A minibinder against a Pseudonocardiaceae (2Fe-2S) ferredoxin domain-containing protein

The target is a (2Fe-2S) ferredoxin domain-containing protein from Pseudonocardiaceae, and the sequence may represent just one of its domains.

Target sequence: MAHVTVCRGCCCGTVKKHPEYDHDEQLRRLEAVAERSGGRVRVRTADCLDACENSNIVVVKPPGAKPVWLGLVLHDAVMDDLEQWLTTGGPLPAKLELNRVTPPAQSD

Its site combines helices and loops, with both nonpolar and charged side chains. The binder has 72 residues and faces the site with its second, third and fourth helices.

Starting binder: NPPFSEEEVYRVLERVRERLLRDGGSPEKVREAMEIVRERVRTMGAEAFSEFAKTEEELFEHIYEAARYLLN

This is the structural model for those sequences.
């Protein structure tokens, strides 16, 4: 089971910071992938901490692998690639590497 | 902060390409990595692609790190 955490905190997913983007539709698209997956993908939301600078943040934890932090998820092209990856599985596609951000674990 | 123009974004991409070559990256792999970056800029548009960055240096560093990772 892959776990997808969509940050919906202070600034993530808000029209104030990103007024031209449909944040609710973004979450709906990911939830639709989870429903079509037959339980292979689970989507949830979480509060965003210090990730607002790279909003919108989506964290993907594949089964048996380390989480991948994706930032600046604010365009249909990125969402198309993300949905394809979640559907297919496997390693992070090269196109999504451009959205990868370093998780804050090193700042502890 | 103001958005970067299309010209500014592509100028930064050229800086990244030059830096990767200077660091010893193979011309073939650098070309492939920069093609992926250019494709993303083309599909998103320069403004959307660069919106995360407050300064030209932040834009450069992010693209450089991503492209360097693609070389490996």

All structures and changes in binding described here come from computation, and none has been checked by experiment. Each mutant alters the binder and is compared with its parent, the best design up to that point.

1. Phe52Leu performs about as well as the parent in silico and is not kept. In helix 3, Phe52 rests against target Leu72. Leucine is also nonpolar, but the mutant cannot be placed reliably, so whether it preserves that contact is unclear.

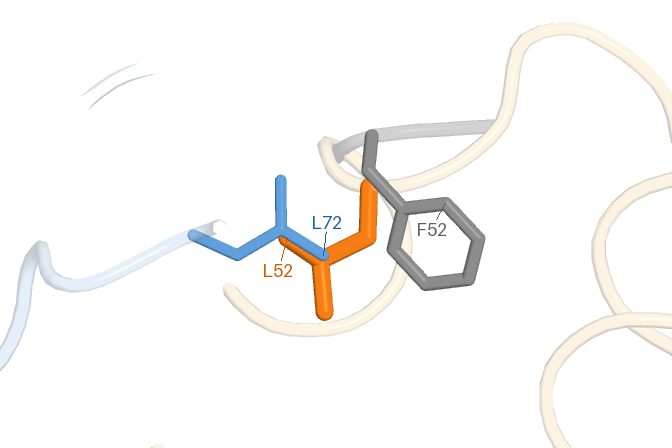
Phe52Leu is overlaid on the parent's pose near target Leu72, with the old side chain gray, the new one orange and the target blue. Here and below, any dashes link polar atoms that lie close in one sampled model; the discussion ignores those that don't recur across predictions.

2. Leu70Ile is expected to enhance affinity and becomes the parent. Either side chain at this helix 4 position touches target Ala94 and Glu97. Elsewhere, binder Val37 and Phe49 gain contact with target Leu98, suggesting that isoleucine's different branching lets the helices settle more closely around that leucine.

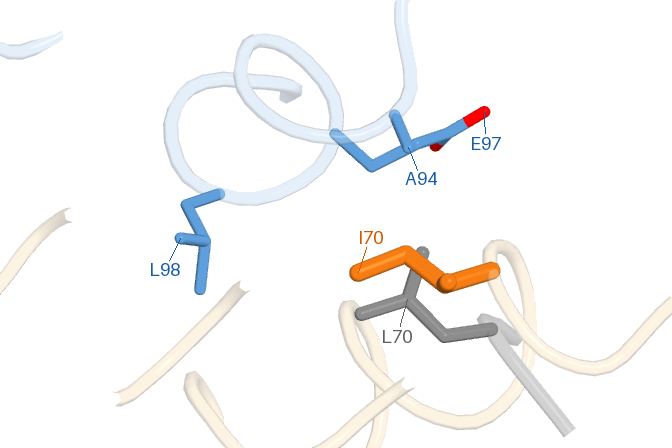
Leu70Ile is shown with target Ala94, Glu97 and Leu98.

3. Arg40Trp underperforms the parent by a wide margin in silico. From helix 2, Arg40 forms a salt bridge with target Asp81, hydrogen-bonds to Asn99 and the Lys95 backbone, and lies against Lys95 and Leu98. The mutant's placement is uncertain, but a bulky, neutral ring is unlikely to reproduce this network.

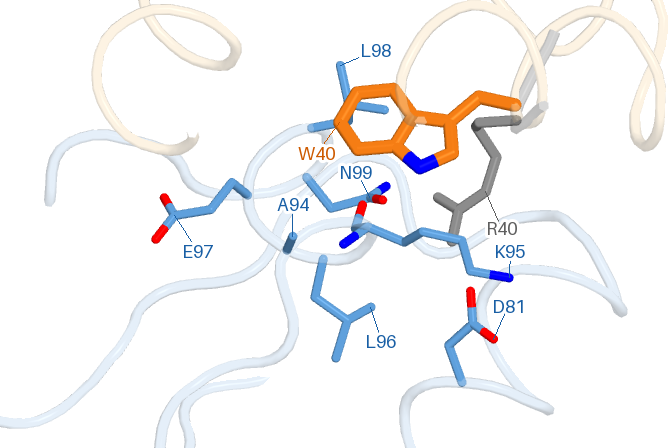
Arg40Trp is overlaid on the parent's pose near target Asp81, Lys95, Leu98 and Asn99.

4. Arg40Lys is expected to reduce affinity, and it yields no dependable binding geometry. Lysine retains the positive charge, but its shorter reach and single amino group probably cannot link target Asp81, Lys95 and Asn99 as arginine's broad guanidinium group does.

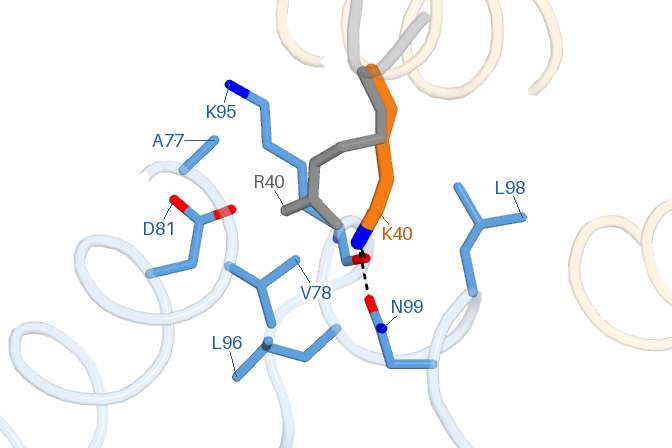
Arg40Lys appears with target Asp81, Lys95, Leu98 and Asn99.

5. With Phe49Leu, the binder underperforms in silico. Phe49 in helix 3 contacts target Leu98. A smaller side chain may cover that leucine less fully, although the modelled complex is too uncertain to confirm this.

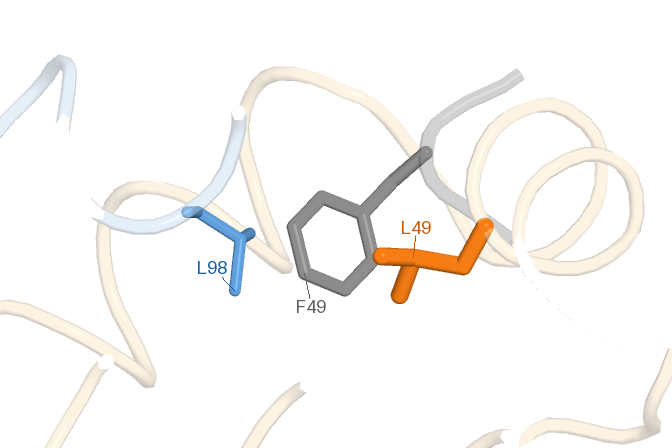
Phe49Leu is shown beside target Leu98.

6. His62Thr is expected to reduce affinity sharply. His62 in helix 4 hydrogen-bonds to the backbone of target Leu98. The mutant's contacts are unresolved, but threonine is plausibly too short to reach that backbone.

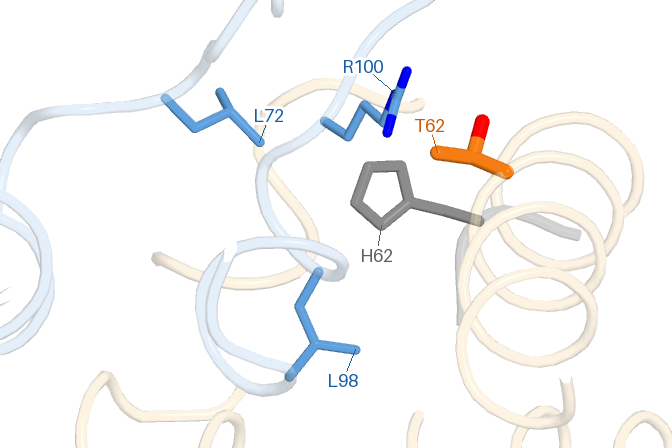
His62Thr appears with target Leu72, Leu98 and Arg100.

7. Met44Asn greatly underperforms the parent in silico. Met44 in helix 2 lies against target His75. Replacing a long, nonpolar side chain with a short amide probably spoils this packing, though no trustworthy arrangement emerges for the mutant.

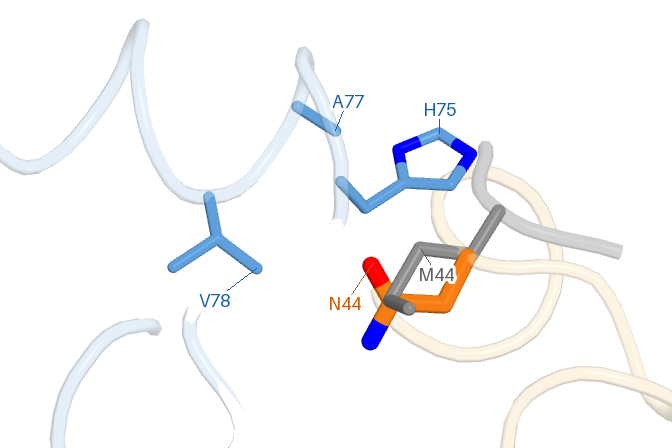
Met44Asn is overlaid on the parent's pose near target His75, Ala77 and Val78.

8. For Met44Thr, the expectation is reduced affinity. Threonine still touches target His75, and binder Glu51 gains contact with target Leu72. Both replacements at position 44 suggest that methionine's length and nonpolar surface matter beyond simply reaching His75.

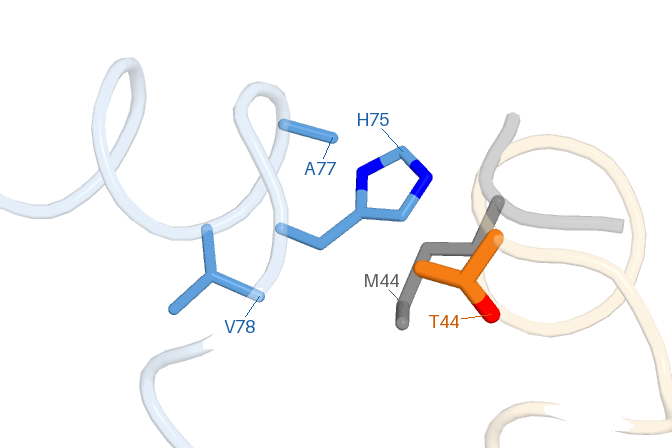
Met44Thr is shown with target His75, Ala77 and Val78.

9. Thr43Glu strongly outperforms the parent in silico and is carried forward with Leu70Ile. Thr43 in helix 2 only grazes target His75 and Ala77, whereas glutamate packs against Ala77 and forms a salt bridge with Lys95. Binder Glu39 also gains contact with target Lys95, and binder Arg40 with target Val78. The new charge pair and packing seem to outweigh the costs: Glu43 lies near the like charge of target Asp81, Arg40 near that of Lys95, and binder Ile70 loses contact with target Glu97.

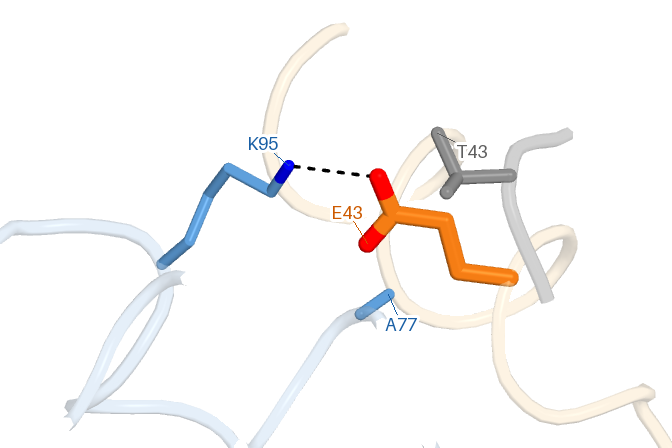
Thr43Glu appears beside target Ala77 and Lys95.

10. Arg40Gln is expected to reduce affinity greatly. Glutamine keeps only the contact with target Leu98, losing the Asp81 salt bridge, the hydrogen bonds and the packing against Val78 and Lys95. Binder Phe52 also loses contact with Leu98. Added contacts from binder Tyr69 to target Arg100 and binder Ile70 to target Glu97 apparently cannot compensate.

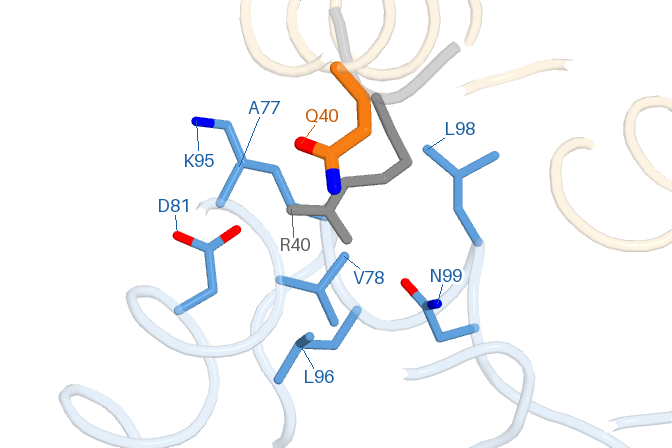
Arg40Gln is shown with target Val78, Asp81, Lys95, Leu98 and Asn99.

11. Tyr69Arg outperforms the parent in silico and joins the retained mutations. Tyrosine in helix 4 merely rests against target Glu97, while arginine adds a salt bridge to it and touches target Arg100. Binder Ile70 regains contact with Glu97, and binder Phe52 loses contact with target Leu98. Attraction to Glu97 probably outweighs any repulsion from Arg100.

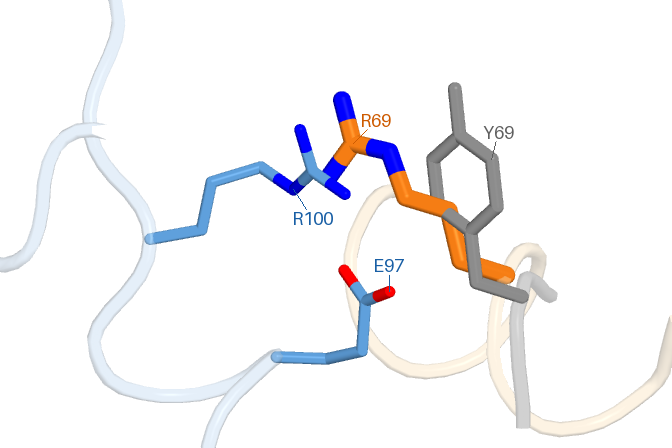
Tyr69Arg appears with target Glu97 and Arg100.

12. Ile36Leu leaves expected affinity essentially unchanged, so the parent stays. Isoleucine in helix 2 touches target Ala94 and Lys95, while leucine touches only Lys95. The Ala94 contact from this position appears dispensable.

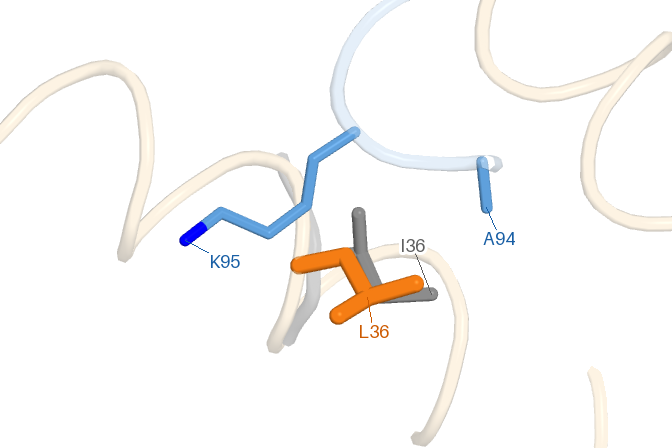
Ile36Leu is shown beside target Ala94 and Lys95.

13. In silico, Arg40Leu underperforms severely. Leucine still packs against target Lys95 and Leu98, but gives up Val78, the Asp81 salt bridge and the hydrogen bonds. Together with the other replacements here, this suggests that neither packing nor charge alone substitutes for arginine's polar network.

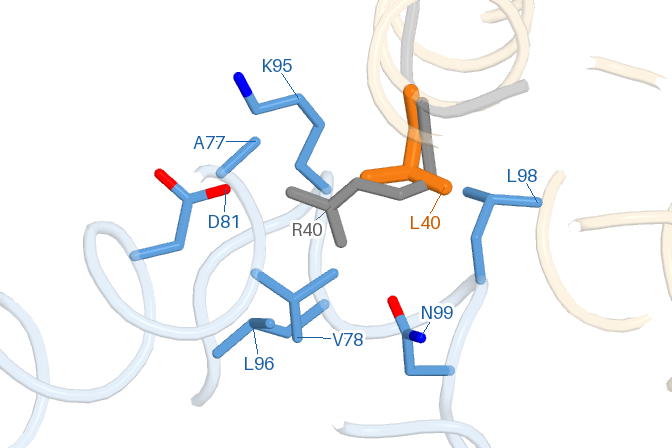
Arg40Leu appears with target Val78, Asp81, Lys95, Leu98 and Asn99.

14. Phe52Met is expected to reduce affinity. In this parent the ring spans target Gly71, Leu72, Asn99 and Val101, whereas methionine reaches only Leu72. Lost coverage is a likely cause, although leucine's neutral result in the starting binder cautions against treating an aromatic ring as essential.

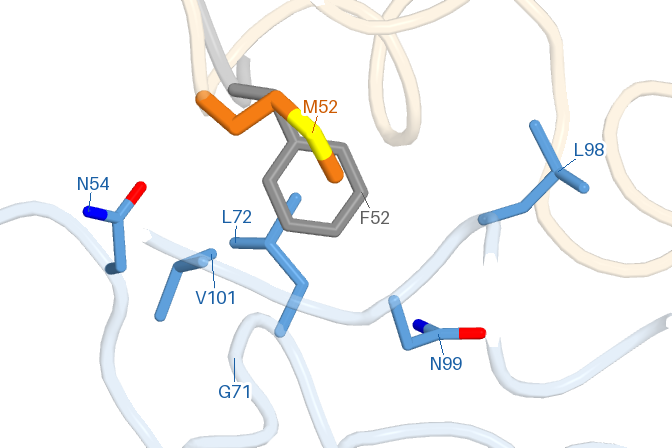
Phe52Met is shown with target Gly71, Leu72, Asn99 and Val101.

15. Ala66Leu brings a large reduction in expected affinity. The alanine methyl group in helix 4 sits against target Glu97 and Leu98. Leucine may crowd this close approach, but without a reliable model of the complex, a clash remains an inference.

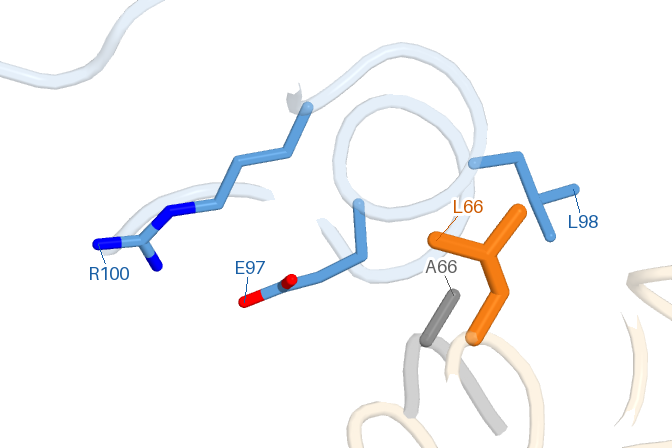
Ala66Leu appears with target Glu97, Leu98 and Arg100.

16. His62Lys roughly matches the parent in silico and is not adopted. Lysine preserves the hydrogen bond to the backbone of target Leu98 and adds one to the backbone of Arg100, with no evident benefit. Set beside His62Thr, this suggests that the position needs a donor with enough reach.

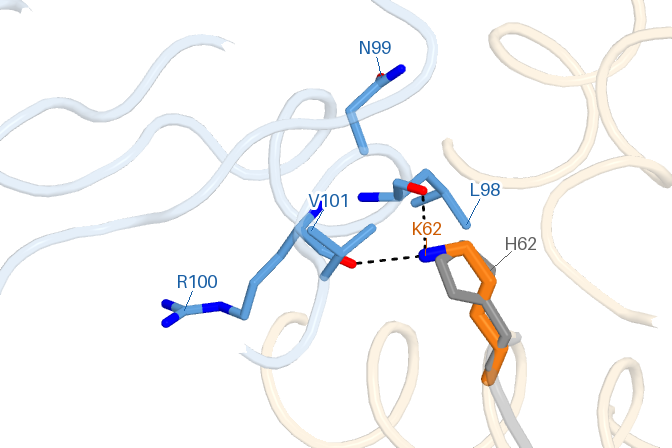
His62Lys is shown with target Leu98, Asn99, Arg100 and Val101.

The best design overall is Leu70Ile + Thr43Glu + Tyr69Arg. It far outperforms the starting binder in silico, and its interface is predicted with confidence.

Final binder: NPPFSEEEVYRVLERVRERLLRDGGSPEKVREAMEIVRERVREMGAEAFSEFAKTEEELFEHIYEAARRILN

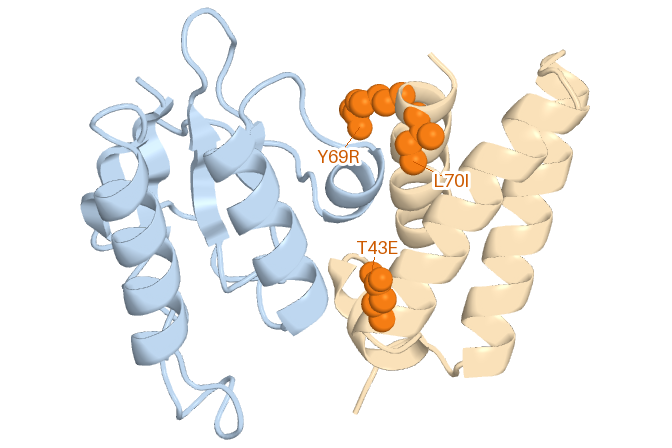
The final complex shows the target in pale blue and the binder in pale orange, with Glu43, Arg69 and Ile70 as orange spheres.

The predictions favor a binder that surrounds target Leu98 with nonpolar surface and pairs with the charges nearby. On the binder, that means arginine at 40 for target Asp81, Asn99 and the Lys95 backbone, glutamate at 43 for target Lys95, and arginine at 69 for target Glu97. Position 62 does best with a donor that reaches the target's Leu98 backbone, either histidine or lysine.

For packing, the favored binder residues are a long methionine at 44, phenylalanines at 49 and 52, a small alanine at 66 and isoleucine at 70, while 36 accepts isoleucine or leucine. The predictions argue against replacing Arg40, even with lysine, and against short polar side chains at 44 or 62, leucine at 49, methionine at 52 and added bulk at 66.